# Nanobody mutations against ribosomal protein uS9

The nanobody covers a largely helical surface of small ribosomal subunit protein uS9, where exposed isoleucines, an alanine and a glutamine form a patch bordered by charged side chains. Every structure and every effect on binding described here is computed, not measured.

Target sequence: MTHAKVIDGRYYGTGKRKNAIARVFLSSGAGNVTVNGRTFDNYFPREILRIIAMQPFAALGKENQFDVEVNVRGGGVSSQAEAVRHGIARALVRLDEHNKPTLKRAGYLTRDARKKERKKPGQPGARKKFQYSKR

Starting nanobody: EVQLVESGGGVVQPGGSLRLSCAASGFTFKDFFMSWVRQAPGKGPEWVSAISAGGGITYYADSVKGRFTISRDNSKNTLYLQMNSLRPEDTALYYCAKDLAFLDGDDSGISSQGTLVTVSS

Here is the predicted structure of the unmutated complex.
């Protein structure tokens, strides 16, 4: 394998969360972000969603070093921000595989692992019981 | 199992200060962003602050910038919120959360109890 997934001189990553799908293109730059042809703050007006989307850069200490273009569809705005986070993380691994351990430990490289680790107080593990009781 | 236990809330006068603590267990604390969320009586949850896994990057909602300081001690698995210049509008139950998961809509990593802060004469 002699090349990364590069399209038009950019590193590509697809992210998914629930019904949201984000196509992410990274290139070297000053930190400009566009989403569906709109500015980042216009598409995600709530600051917390922008923070969620950019977590992979913060985890690596690489803020403002890349321009990001995103095409995102489906789901709600929160799921879209998480899909963008997932796509950015995958593109960063394609750019440099040394990024992978940090992003994996933080959970940014999987689409659904977070839900399986949590249980509400007073709720039994009904997901496991439903699977076995389906017979 | 993730466990988050908040403490340090209380009743203070406007202009006062409180320091909240959150003891974490059941996950590798140092690997995750942590956040504070608050919920005023009769209102939905409001994100307050977040901190990166190593503690080097902090974020604040506009309503608390300059007054609140988030910090963490990864050797003690503890998250902190220093709240200064408190206002009546800061009255709320304060929760810590693993990562920024409070937007998940389902458990979100928020403690079920929280710690109450009341700012009142």
């Amino acid at each position: 394998m002699t090349h990364a997934k590069v399209i038009d001189g950019r590193y590509y990553g697809t992210g998914k969360r629930k019904n949201a799908i984000a196509r992410v293109f990274l290139s070297s730059g000053a930190g400009n972000v566009t989403v569906n042809g709109r500015t980042f703050d216009n598409y995600f007006p709530r600051e917390i969603l922008r923070i969620i989307a950019m977590q992979p850069f913060a985890a690596l200490g690489k803020e403002n070093q890349f321009d990001v273009e995103v095409n995102v569809r489906g789901g709600g705005v929160s799921s879209q921000a998480e899909a963008v986070r997932h796509g950015i993380a995958r593109a960063l691994v394609r750019l440099d595989e040394h990024n992978k351990p940090t992003l994996k430990r933080a959970g940014y490289l999987t689409r659904d692992a977070r839900k399986k680790e949590r249980k509400k107080p007073g709720q039994p593990g009904a997901r496991k019981k439903f699977q076995y009781s389906k017979r | 199992e993730v466990q988050l236990v908040e403490s340090g809330g209380g009743v203070v006068q406007p202009g006062g200060s409180l320091r909240l603590s959150c003891a974490a267990s059941g996950f590798t604390f140092k690997d995750f962003f942590m956040s504070w969320v608050r919920q005023a009586p009769g209102k939905g949850p409001e994100w307050v602050s977040a901190i990166s896994a190593g503690g080097g990057i902090t974020y604040y909602a506009d309503s608390v910038k300059g007054r609140f300081t988030i910090s963490r001690d990864n050797s003690k698995n503890t998250l902190y919120l220093q709240m200064n210049s408190l206002r009546p509008e800061d009255t709320a139950l304060y929760y810590c959360a693993k990562d920024l998961a409070f937007l998940d809509g389902d458990d979100s990593g928020i403690s079920s109890q929280g710690t109450l802060v009341t700012v009142s004469s």

Numbering runs sequentially along each chain, without an antibody scheme. At the start, binder Trp47, Tyr59, Leu100, Phe102 and Leu103 together cover target Ile48, Ile51 and Ile52. The binder's three variable loops are CDR1, CDR2 and CDR3. Each variant is built from, and compared with, the incumbent, the best design so far. Mutations carry forward only when their variant becomes the incumbent.

## G109Q

What does glutamine do in place of Gly109, late in CDR3?

Result: Predicted affinity is about the same, and the starting design remains the incumbent. Glycine has no lasting contact with the target. Glutamine only grazes target Arg127 as the binder shifts, apparently too little to matter.

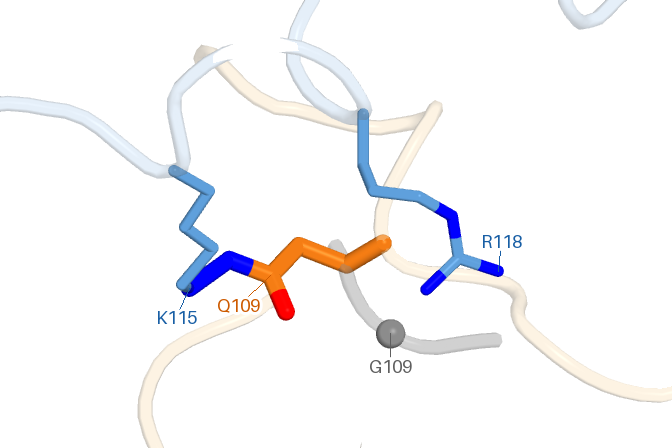
G109Q, with the old residue in gray, the new one in orange, and target Lys115 and Arg118 in blue. Throughout, dashed lines are the polar contacts of just the one model drawn; the text goes by what most predictions agree on, which may be fewer bonds.

## F32N and G109N

How does the binder fare with asparagine at both position 32 in CDR1 and position 109?

Result: It is predicted to bind far more weakly. Binder Phe32 brushes target Arg105 and Ala106, while Gly109 has no steady partner. The variant cannot be placed reliably on the target, and neither mutation can be blamed alone.

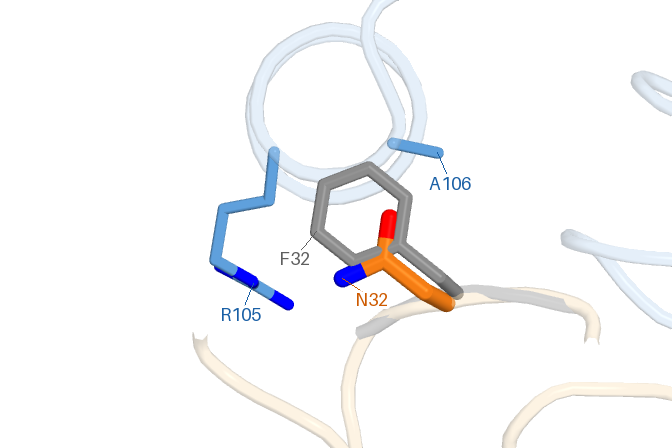
F32N beside target Arg105 and Ala106, overlaid on the earlier design's pose.

## D31E and D107E

What if two binder aspartates, in CDR1 and CDR3, lengthen to glutamate?

Result: Predicted affinity decreases sharply. Binder Asp31 rests against target Arg105 and forms a salt bridge with it, whereas Asp107 has no consistent contact. The variant has no dependable placement. Extra length may spoil the bridge despite the preserved charge, but the two mutations are not separated.

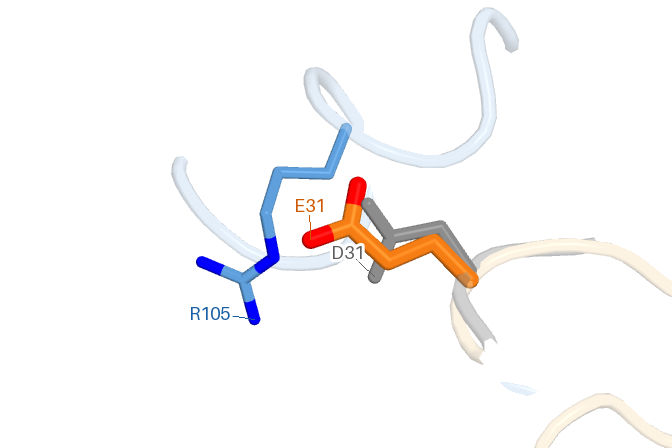
D31E with target Arg105, laid onto the earlier pose.

## Y59M

What follows when Tyr59, at the edge of CDR2, becomes methionine?

Result: The mutation is expected to hurt greatly. Tyrosine lies against target Ile51, and with methionine the binding arrangement is uncertain. A flexible hydrophobic chain may be a poor substitute for a flat, rigid ring.

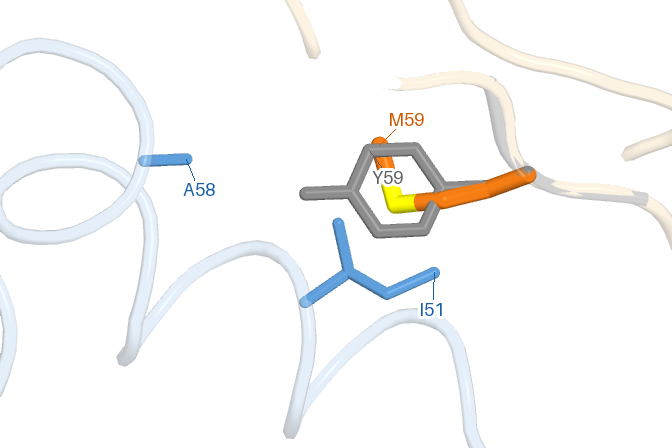
Y59M near target Ile51 and Ala58, superimposed on the earlier pose.

## Y59S

How does serine compare with tyrosine at binder position 59?

Result: Much weaker binding is predicted, with no trustworthy model of the complex. Small, polar serine probably cannot cover target Ile51. Taken with methionine, it suggests that this site favors the aromatic ring.

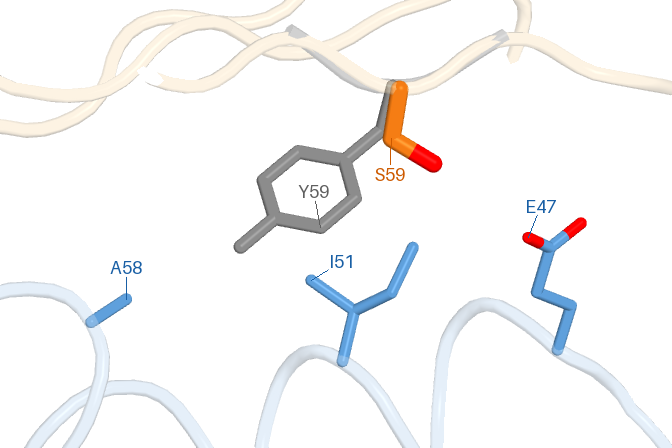
Y59S with target Glu47, Ile51 and Ala58, shown in the earlier pose.

## F32Y

What does adding a hydroxyl to binder Phe32 do?

Result: It is expected to reduce affinity substantially. Phenylalanine only skims target Arg105 and Ala106, yet the tyrosine variant finds no reliable position. Such light contacts do not explain so large an effect.

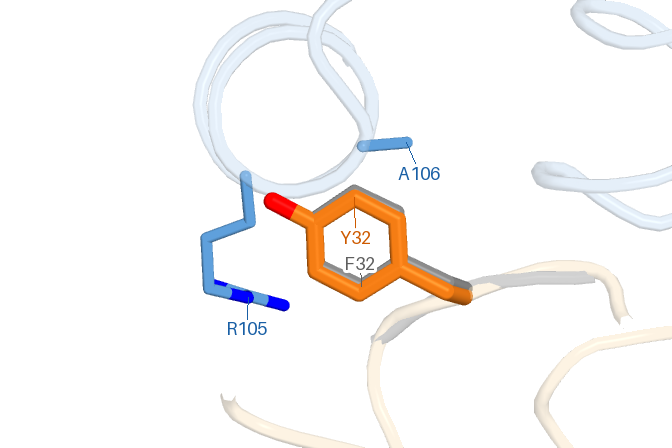
F32Y near target Arg105 and Ala106, overlaid on the earlier pose.

## F33L

How does leucine fare in place of Phe33 in CDR1?

Result: Predicted affinity decreases steeply. The ring sits against target Gln55, and without it the binder's placement is unclear. Leucine is still hydrophobic, but may lack the flat face that suits the glutamine side chain.

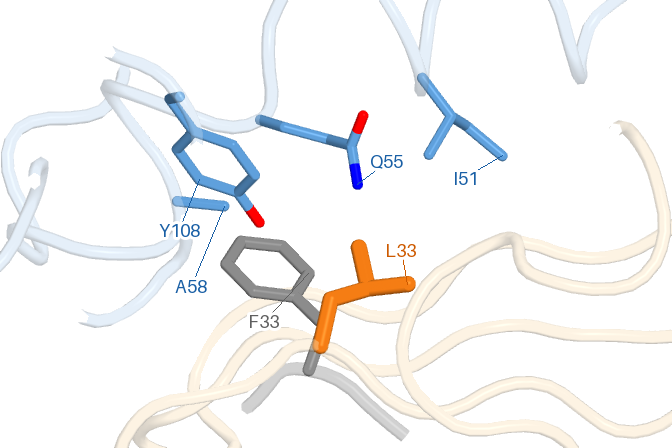
F33L among target Ile51, Gln55, Ala58 and Tyr108.

## G56K

What happens when Gly56 in CDR2 becomes lysine?

Result: The variant is predicted to bind more tightly and becomes the incumbent. The binder shifts, but neither glycine nor lysine holds a steady contact with the target, so direct contacts do not explain the gain.

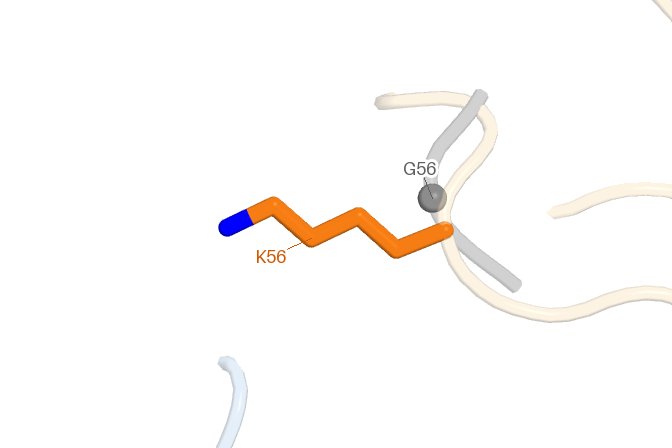
G56K, with no target residue close enough to be drawn.

## F33R

With Lys56 in place, what does arginine do at binder position 33?

Result: Arginine is expected to hurt badly. In the incumbent, Phe33 lies against both Gln55 and Ala58 of the target, while the variant cannot be positioned with confidence. A charge may be costly to bury beside the alanine's methyl group.

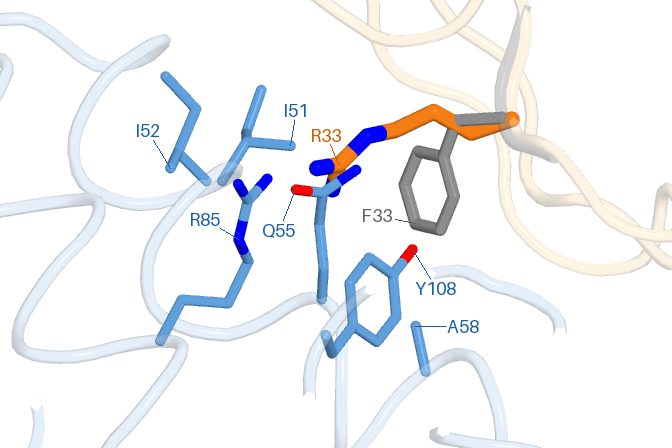
F33R in the earlier pose, with target residues including Gln55, Ala58 and Arg85.

## F33Q

What if binder Phe33 becomes a neutral glutamine?

Result: A large decrease in affinity is predicted. No dependable arrangement replaces the ring's contacts with target Gln55 and Ala58. Since leucine, arginine and glutamine all fare poorly, the missing ring is a likelier cause than charge alone.

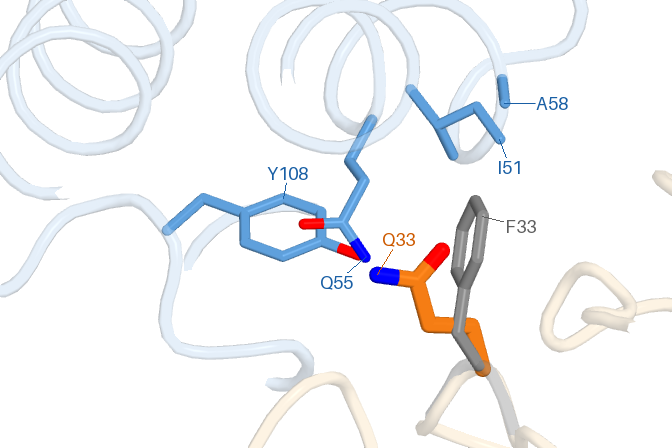
F33Q near target Ile51, Gln55, Ala58 and Tyr108, laid onto the earlier pose.

## G109D

How does the binder respond to aspartate at position 109?

Result: It is predicted to bind much more weakly, and its placement becomes uncertain. Gly109 has no steady target contact to lose, so contacts offer no explanation. One possibility is that another negative charge disturbs an already acidic CDR3, which neutral glutamine would not do.

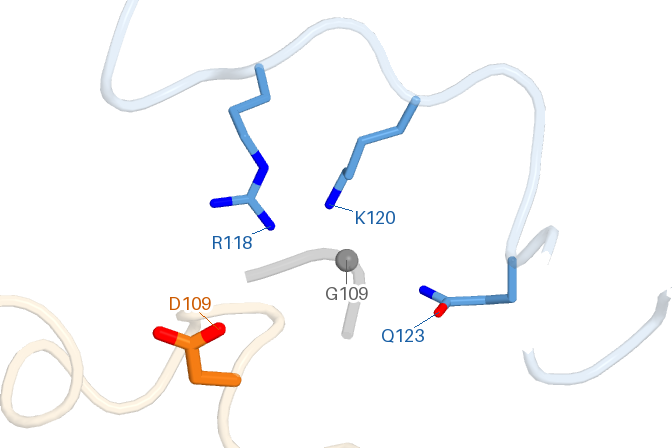
G109D with target Arg118, Lys120 and Gln123, superimposed on the earlier pose.

## F32Y on the G56K background

What does tyrosine do at position 32 now that the binder carries Lys56?

Result: Predicted affinity again decreases sharply. Phe32 now rests against target Ala106, while the variant has no credible placement. The hydroxyl may crowd that spot or alter the shape of CDR1.

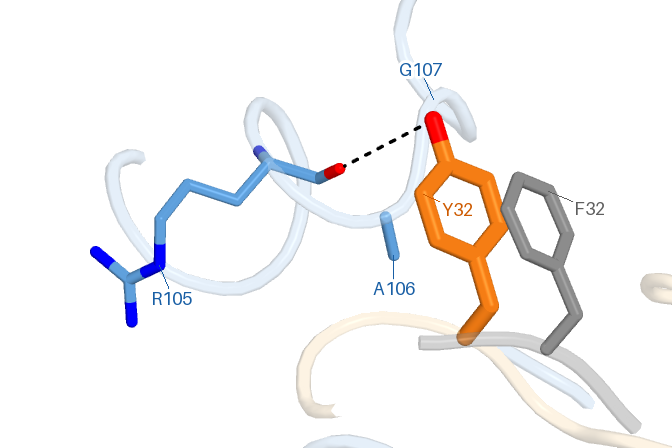
F32Y beside target Arg105, Ala106 and Gly107.

## F33L on the G56K background

How does leucine at binder position 33 fare in this incumbent?

Result: It is expected to reduce affinity greatly. Phenylalanine covers target Gln55 and Ala58, whereas leucine leaves the complex poorly defined. The same outcome on two backgrounds suggests that hydrophobicity alone is not enough here.

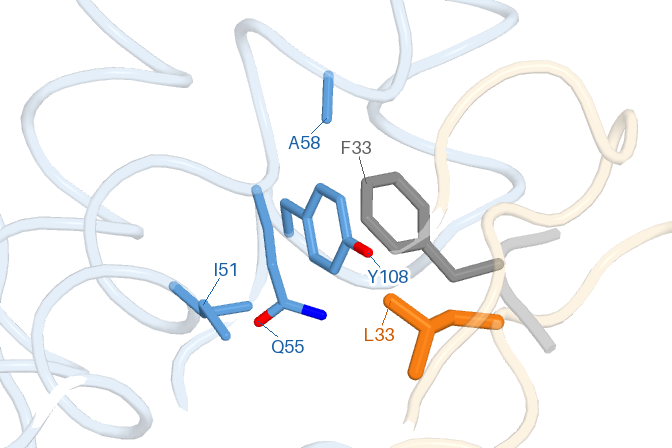
F33L with target Ile51, Gln55, Ala58 and Tyr108.

## L100Y and G109R

What comes of pairing tyrosine at 100 with arginine at 109 in CDR3?

Result: The pair is expected to hurt, and the binder sits differently. Tyr100 keeps leucine's contacts with target Ile48 and Ile52 but loses Gln55. Arg109, unlike the unpartnered glycine, forms a salt bridge with target Glu82, but also approaches target Arg17 and Arg85. Repulsion may offset the bridge, although neither mutation is tested alone.

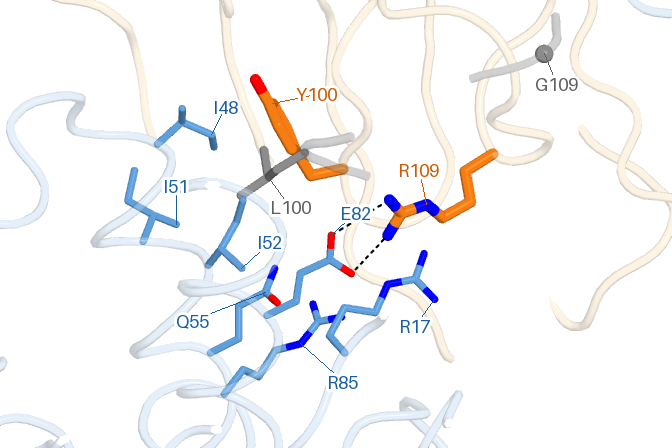
L100Y and G109R with target Arg17, Ile48, Ile51, Ile52, Gln55, Glu82 and Arg85.

## F33W

What does a larger aromatic side chain do at binder position 33?

Result: Predicted affinity decreases, though less than with the other replacements here. Tryptophan keeps target Gln55 but trades Ala58 for Ile51. As the binder moves, its Tyr59 gains target Glu47 and its Phe102 gains Ile52 and Glu82, while its Trp47 loses Ile51 and its Ile57 loses Ala58 and Glu63. An aromatic face seems to suit the site, but the extra bulk may displace neighboring contacts.

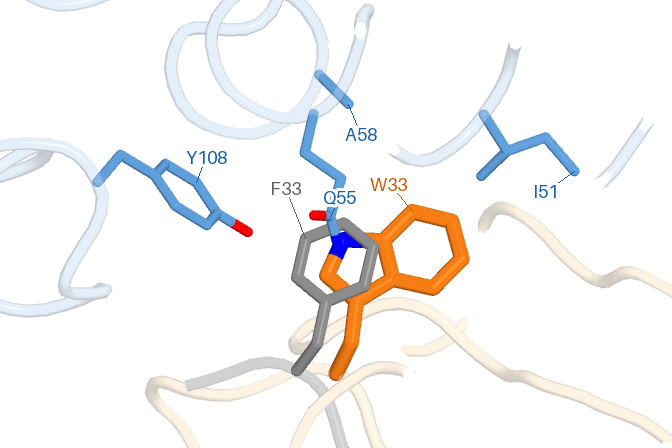
F33W among target Ile51, Gln55, Ala58 and Tyr108.

## A53P and I57A

What if CDR2 takes proline at 53 and alanine at 57?

Result: Predicted affinity increases, and both mutations join G56K in the incumbent. Pro53 settles against target Ala59, where Ala53 has no steady contact. Ala57 only brushes target Ala58 and Glu63, which Ile57 covers more fully. The binder shifts, gaining salt bridges from its Lys98 to target Glu117 and from its Asp104 to target Arg114, which binder Asp106 also touches. Proline may stiffen the loop while adding nonpolar contact, but the credit cannot be divided between the mutations.

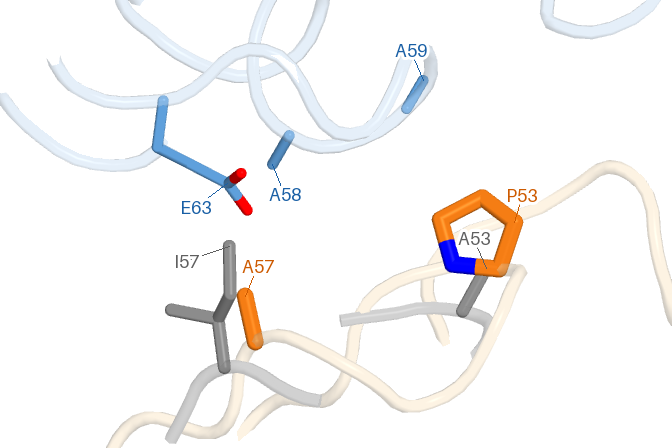
A53P and I57A beside target Ala58, Ala59 and Glu63.

## L100F

How does phenylalanine compare with Leu100 in CDR3?

Result: It is expected to enhance affinity, and this variant becomes the incumbent. Phe100 retains target Ile48, Ile52 and Gln55 and adds Ile51. Elsewhere, binder Leu103 loses target Ile52, and binder Asp106 loses target Arg114. The broader ring probably covers the isoleucine patch better. The earlier tyrosine also has a ring, but comes with a hydroxyl and with G109R, so the two cannot be compared cleanly.

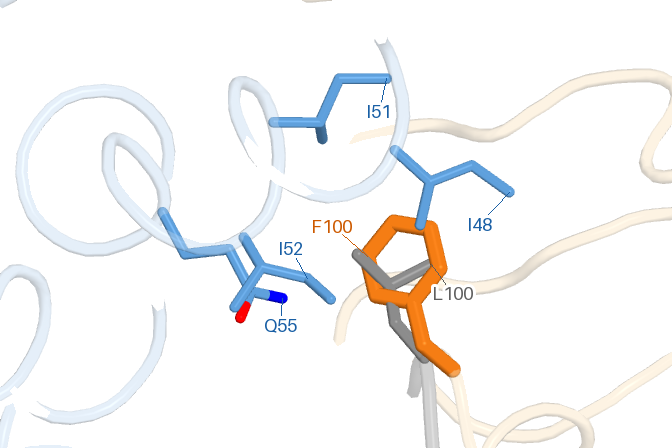
L100F with target Ile48, Ile51, Ile52 and Gln55.

## G56K, A53P, I57A and L100F together

The best design overall carries these four mutations and is predicted to bind far more tightly than the start.

Final nanobody: EVQLVESGGGVVQPGGSLRLSCAASGFTFKDFFMSWVRQAPGKGPEWVSAISPGGKATYYADSVKGRFTISRDNSKNTLYLQMNSLRPEDTALYYCAKDFAFLDGDDSGISSQGTLVTVSS

Its interface is modelled with confidence. Here binder Lys56 forms a salt bridge with target Glu63 and a hydrogen bond to the backbone of target Gly61, contacts not seen when the lysine first enters.

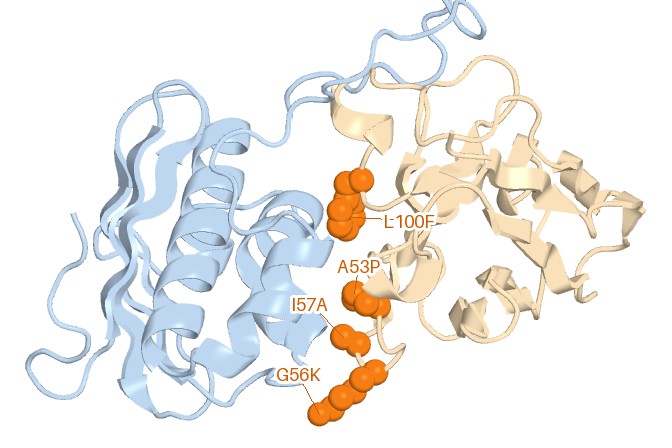
The whole final complex, with the target in pale blue, the binder in pale orange and the side chains that differ from the start as orange spheres.

## What uS9 wants from a binder

The predictions favor a largely aromatic cover over target Ile48, Ile51, Ile52, Gln55 and Ala58, supplied by binder Phe33, Trp47, Tyr59, Phe100 and Phe102. Among the residues tried, they prefer phenylalanine at 32, 33 and 100 and tyrosine at 59. In CDR2 they favor lysine at 56, and proline at 53 paired with alanine at 57.

Around this core, binder Asp31 and Asp107 pair with target Arg105 and Arg127 respectively, and binder Asp99 hydrogen-bonds to target Gln55. Binder Val37, Pro45, Tyr95, Phe102 and Ile110 form a second hydrophobic cluster around target Phe130. These contacts appear in the final model, but no variant isolates them.

The predictions argue against removing the rings at binder positions 33 and 59, enlarging Phe33, adding a hydroxyl to Phe32 or placing aspartate at 109. They also disfavor lengthening Asp31 and Asp107 together. On this surface, a similar charge or hydrophobicity does not ensure similar predicted affinity, so side-chain shape appears to matter as well.